Target, acyl carrier protein from Campylobacter: MEEIRAIFKQIGKDEIDEFYEDLVFGGFIDSLDIINLVNAIENKFEIEIDLEDITPENFYSFQTIRELICKSQKK

Starting binder, a nanobody (VHH): QVKLQESGGGLVQPGESLTLSCAVSVRGSRLYLMGWYRQAPGKQREMVASILYGGIMKYLDSVKGRFTVSRDNTKNTVKLQMNSLKPEDTAIYYCNAIVKRRGEVYQYWGQGTQVTVSS

Modelled complex:
């Protein structure tokens, strides 16, 4: 969780933490924020996130983002 | 390489509708973000609407409820349905596309299509 929190700080979303839910439909992050998040995640974890996996459900919370990272690491 | 071609611009009366379309020619890559920017004379280019491969969107506040962005990932086309057009919507509208590679994005622009809403 600390690594994901750091990524949100990196993209200028310091107010978002692990207790936020429904990040996309709740209006906390949008398409441009997602581009910045994905870029930061891919660089930090040295992974490639599939376009099909960049969905509101996978970006629902820090927990679902962590699960997405884990999924992408397994290839 | 990536090539973008806009269509659907024109001259309309206030309150009328237009549909902009952009066909994107790309090989070996899928389009991450597609969208529309506009630029009126004497103003900075501004984002109007964008849509990710998976459907996550953003709209300029002043067009919310009037404009709808959609994309066809099979045909690599993006459309902007513009309803309730106002003179303030007069601008050159540019198609925008982003190709993703790990940790990087590459942005591409169309040549623009004129939308004029008579005053």
């Amino acid at each position: 969780m600390e690594e994901i929190r750091a990524i949100f700080k990196q993209i200028g979303k310091d107010e978002i933490d692990e207790f936020y839910e429904d990040l996309v439909f709740g209006g906390f992050i949008d398409s441009l924020d997602i581009i910045n998040l994905v870029n930061a995640i891919e660089n930090k974890f040295e992974i490639e996130i599939d376009l099909e996996d960049i969905t509101p459900e996978n970006f629902y919370s820090f927990q679902t983002i962590r699960e997405l990272i884990c999924k992408s690491q397994k290839k | 390489q990536v090539k973008l071609q806009e269509s659907g611009g024109g001259l309309v009366q206030p309150g009328e509708s237009l549909t902009l379309s952009c066909a994107v020619s790309v090989r070996g890559s899928r389009l991450y973000l597609m969208g529309w920017y506009r630029q009126a004379p004497g103003k900075q280019r501004e984002m109007v609407a964008s849509i990710l491969y998976g459907g996550i969107m953003k709209y300029l506040d002043s067009v919310k409820g009037r404009f709808t962005v959609s994309r066809d990932n099979t045909k690599n086309t993006v459309k902007l349905q513009m309803n309730s057009l106002k003179p303030e919507d007069t601008a050159i509208y540019y198609c925008n596309a982003i190709v993703k590679r790990r940790g990087e994005v590459y942005q591409y622009w169309g040549q623009g299509t004129q939308v004029t809403v008579s005053s």

Numbering is sequential along each chain rather than by an antibody scheme. Structures and effects on binding were all computed, each outcome reflecting how a structure prediction model rated the interface, and nothing was measured.

The site centred on a hydrophobic patch, target I34, I35, L51 and I54, bordered by acidic target residues D30, E42, E48 and E52. Binder Y32 and L33 in CDR1 and L52 and Y53 in CDR2 covered the patch, while binder R30, K58 and K100 formed salt bridges around it. This design was the first reference.

## Trial 1: Y32H and R102N

The binder carrying Y32H and R102N scored below the reference. Y32 had rested on target I35, L51 and I54, while R102 in CDR3 had lain along target E46 to E48, hydrogen-bonding to the E46 backbone. The variant could not be placed reliably, and the two effects could not be separated.

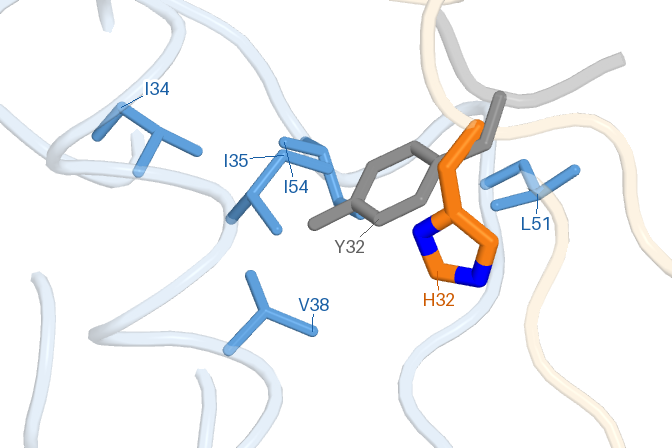
Y32H near target I35, L51 and I54, with the old side chain gray, the new one orange and target residues blue. The close-ups each come from a single predicted structure, whose polar contacts are dashed; the text follows the consensus of the predictions, so the two can differ.

## Trial 2: Y32K

Y32K was predicted to bind much worse, and no dependable pose emerged. Lysine probably suited the hydrophobic surface of target I35, L51 and I54 poorly, offering a charge in place of a broad ring.

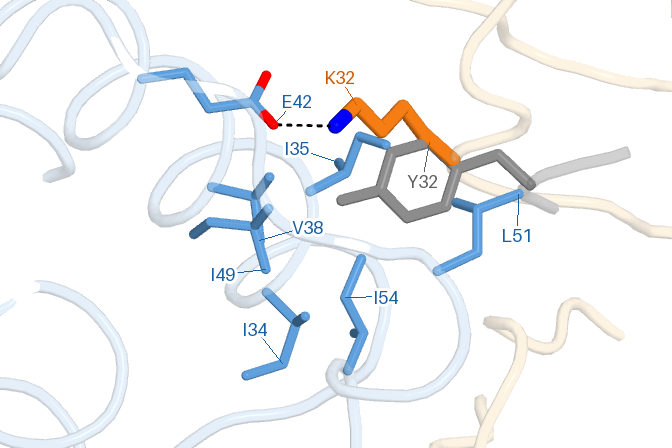
Y32K with target I35, V38, L51 and I54.

## Trial 3: R102L

Predicted affinity fell with R102L. The binding geometry was uncertain, but leucine cannot donate arginine's side-chain hydrogen bond to the target E46 backbone, and losing a positive charge beside this acidic stretch may also have mattered.

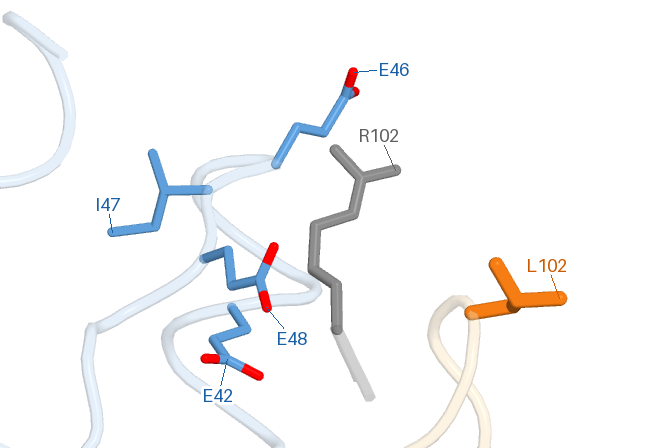
R102L laid onto the earlier design's pose, beside target E46, I47 and E48.

## Trial 4: Y32R and G103I

Together, Y32R and G103I scored far below the reference, leaving the pose unresolved. Arginine again brought charge to a position that had faced the hydrophobic patch. In CDR3, isoleucine may have disturbed the G103 backbone hydrogen bond to target E42, though neither substitution was tested alone.

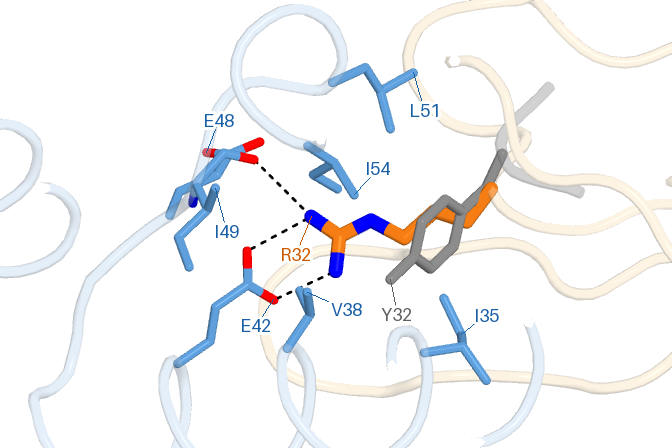
Y32R among target I35, E42, L51 and I54.

## Trial 5: G54L

G54L, in CDR2, underperformed in silico. The glycine had only grazed target I54 and P56. Leucine may have been too bulky or constrained the loop, but there was no trustworthy pose to check.

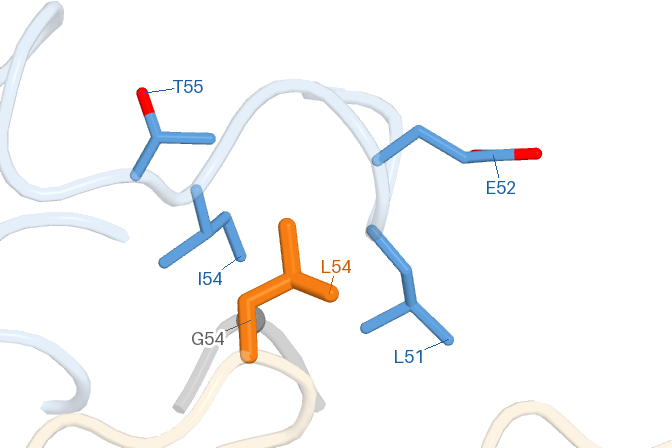
G54L beside target L51, E52, I54 and T55.

## Trial 6: I56Y and K58E

The CDR2 pair I56Y and K58E scored far above the reference and was carried forward. I56 had touched target V24, D30, S31, I34, T55 and P56, whereas Y56 settled against target V24, F25 and P56, a nonpolar surface suited to a ring. K58 had formed a salt bridge with target D30. E58 instead hydrogen-bonded to the side chain and backbone of target S31, despite the like charge of D30 nearby.

The whole pose shifted, and binder R30 exchanged its salt bridge with target E52 for bridges with target E42 and E48. This trial alone could not apportion the gain.

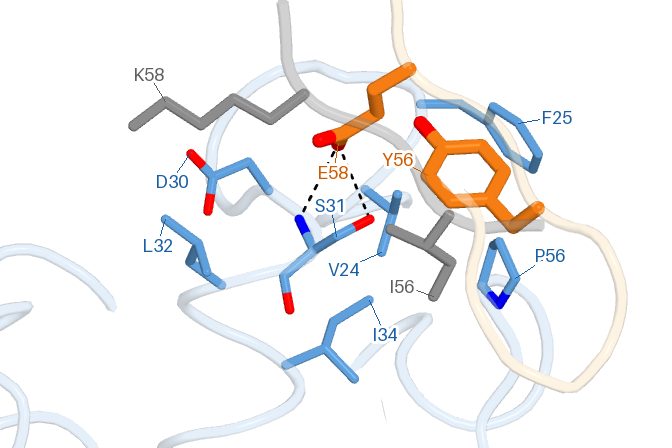
I56Y and K58E with target V24, F25, D30, S31 and P56.

## Trial 7: K100L

K100L, in CDR3, was predicted to be beneficial and joined the reference. In the shifted pose, lysine had hydrogen-bonded to target N39 and N43 and paired with target E42. Leucine lay against target I35, V38 and N39, while the binder backbone at G103 and E104 gained hydrogen bonds to that asparagine. Covering the helix's nonpolar face apparently outweighed the lost salt bridge.

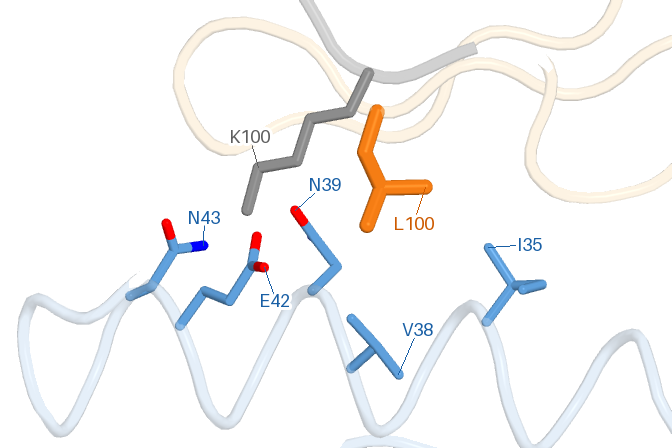
K100L beside target I35, V38, N39, E42 and N43.

## Trial 8: Y56I

With the reversion Y56I, predicted affinity fell sharply. Isoleucine kept contact with target P56 but lost target V24 and F25, suggesting that tyrosine's reach across this surface was important in the current reference.

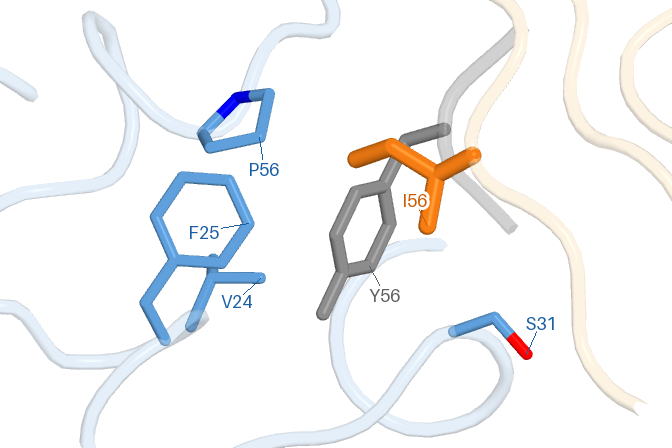
Y56I with target V24, F25 and P56.

## Trial 9: Y32F

Y32F scored far below the reference. The ring still met target I35, L51 and I54 and added V38, but binder L52 and L100 lost contact with target I35. The hydroxyl had no steady hydrogen bond to the target in the reference, so local contacts did not readily explain so large a drop.

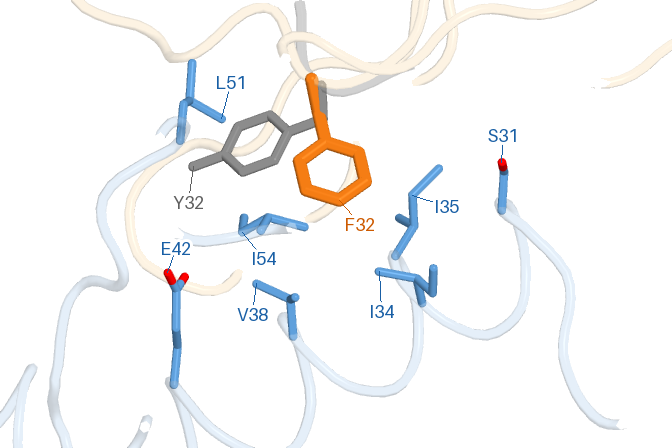
Y32F among target I35, V38, L51 and I54.

## Trial 10: L33F and L100I

Combining L33F with L100I was predicted to be strongly deleterious. Both positions kept their partners: target S31, L32 and I35 for F33, and target I35, V38 and N39 for I100. Binder L52 came off target I35, hinting that altered shapes disturbed neighbouring packing, though either substitution could have been responsible.

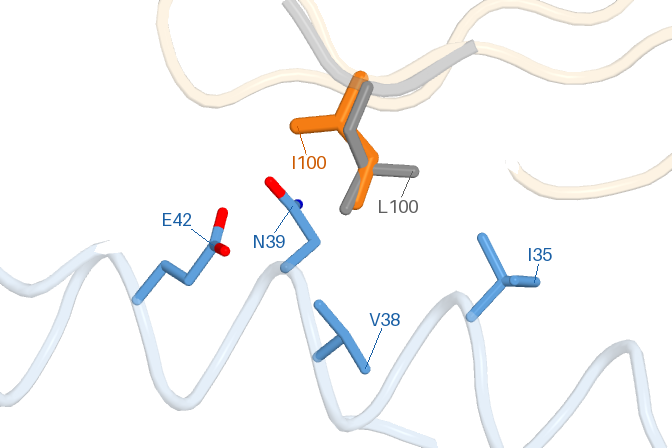
L100I beside target I35, V38 and N39.

## Trial 11: L33A

L33A underperformed by a wide margin in silico. Leucine had reached target S31, L32 and I35, while alanine made no lasting contact, and binder L52 again lost target I35. A methyl group was probably too small to fill the space.

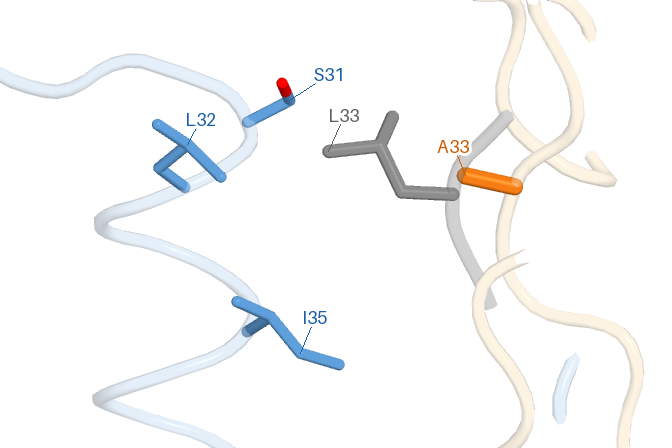
L33A with target S31, L32 and I35.

## Trial 12: E58K

The reversion E58K was predicted to bind much worse. Lysine lost the hydrogen bonds to target S31 and did not recover its original salt bridge with target D30. In this pose, accepting hydrogen bonds seemed to matter more than complementing the nearby charge.

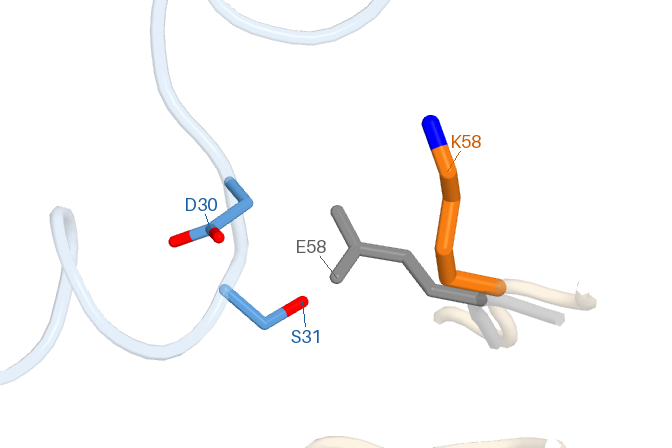
E58K beside target D30 and S31.

## Trial 13: L33Y

L33Y scored far below the reference. Tyrosine retained contact with target S31, L32 and I35, but binder L52 and L100 both lost target I35. With the alanine result, this suggested a space fitted to leucine, where a larger ring displaced its neighbours.

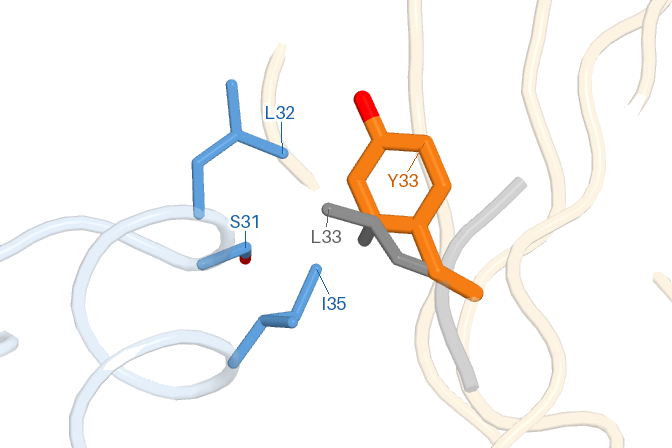
L33Y near target S31, L32 and I35.

## Trial 14: L52R

Predicted affinity fell steeply with L52R, and the complex could not be modelled with confidence. Leucine had sat against target S31 and I35, where a long, charged side chain was probably hard to bury.

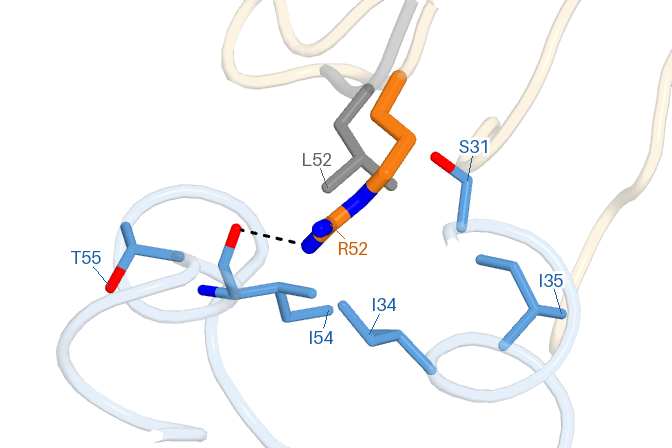
L52R with target S31, I34, I35 and I54.

## Trial 15: L100Y

L100Y was predicted to be highly deleterious. Tyrosine left target I35, V38 and N39 for E42, and the binder backbone at G103 and E104 lost its hydrogen bonds to target N39 and N43. The ring probably did not fit where leucine had, unsettling CDR3.

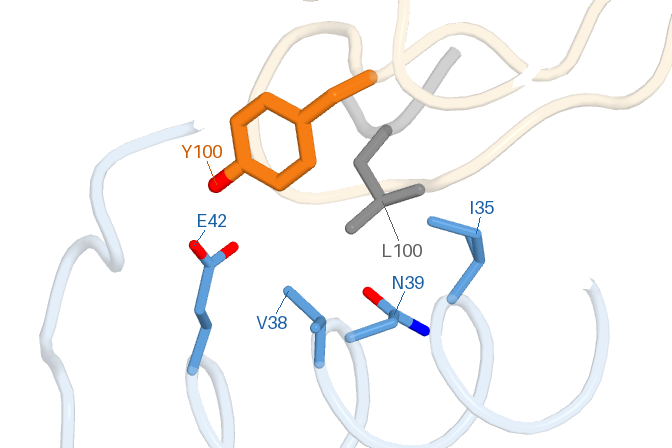
L100Y beside target I35, V38, N39 and E42.

## Trial 16: Y56K

Y56K greatly underperformed the reference in silico and gave no reliable pose. Lysine was presumably a poor replacement for an aromatic face against target V24, F25 and P56.

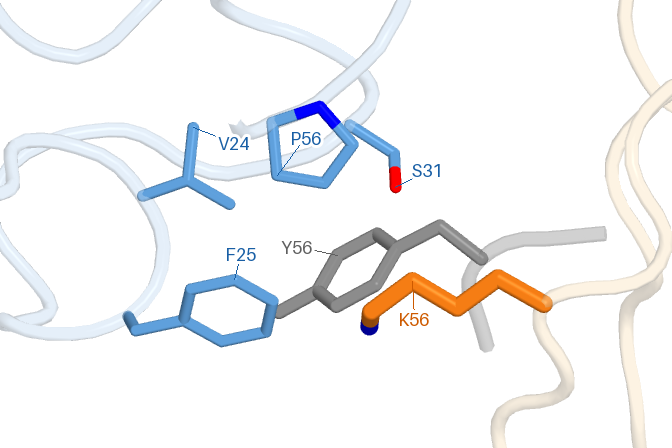
Y56K near target V24, F25 and P56.

## Trial 17: G54A

G54A was predicted to bind better and became the reference. Glycine had made no persistent contact, whereas alanine touched target E52. A methyl group seemed to fit where leucine may have been too large, although G54L had been tested before the pose shifted.

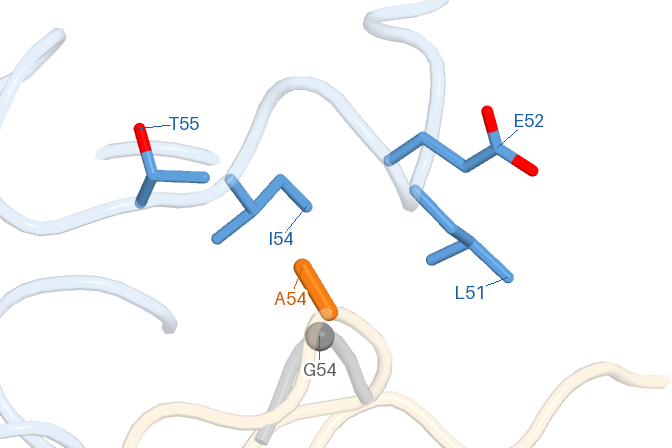
G54A with target L51, E52, I54 and T55.

## Trial 18: L52I

L52I scored below the reference and was not kept. The side chain traded target S31 and I35 for target I54. Branching closer to the backbone probably redirected it despite the unchanged size.

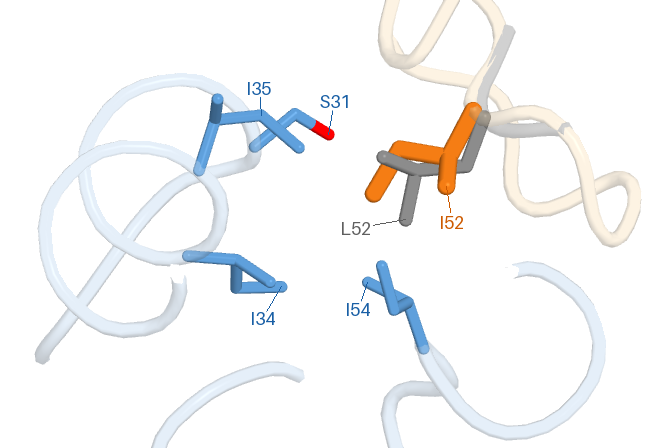
L52I among target S31, I34, I35 and I54.

## The resulting design

The best design came from trial 17, carried G54A, I56Y, K58E and K100L, and scored far above the start, with a confidently predicted interface.

Final sequence: QVKLQESGGGLVQPGESLTLSCAVSVRGSRLYLMGWYRQAPGKQREMVASILYAGYMEYLDSVKGRFTVSRDNTKNTVKLQMNSLKPEDTAIYYCNAIVLRRGEVYQYWGQGTQVTVSS

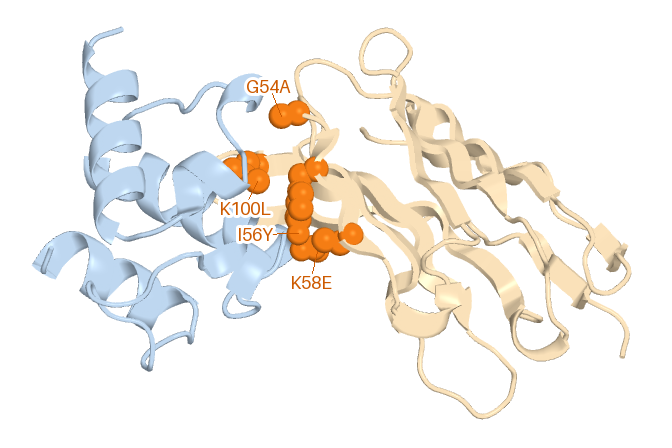
The final complex, with the target pale blue, the binder pale orange and side chains that differ from the start as orange spheres.

The predictions favored closely fitted hydrophobic cover around target I35, supplied by binder Y32 and leucines at 33, 52 and 100. In CDR2 they favored tyrosine at 56 against target V24, F25 and P56, glutamate at 58 to hydrogen-bond with target S31, and a small alanine at 54. Binder R30 paired with target E48 at the edge, and the G103 backbone met target N39 and N43.

The predictions argued against positive charge at binder positions 32, 52, 56 and 58, despite the target's acidity, and against shrinking L33, placing tyrosine at 33 or 100, or replacing R102 with leucine. Even the conservative Y32F and L52I lowered predicted affinity, suggesting that this surface needed particular side-chain shapes as well as hydrophobicity.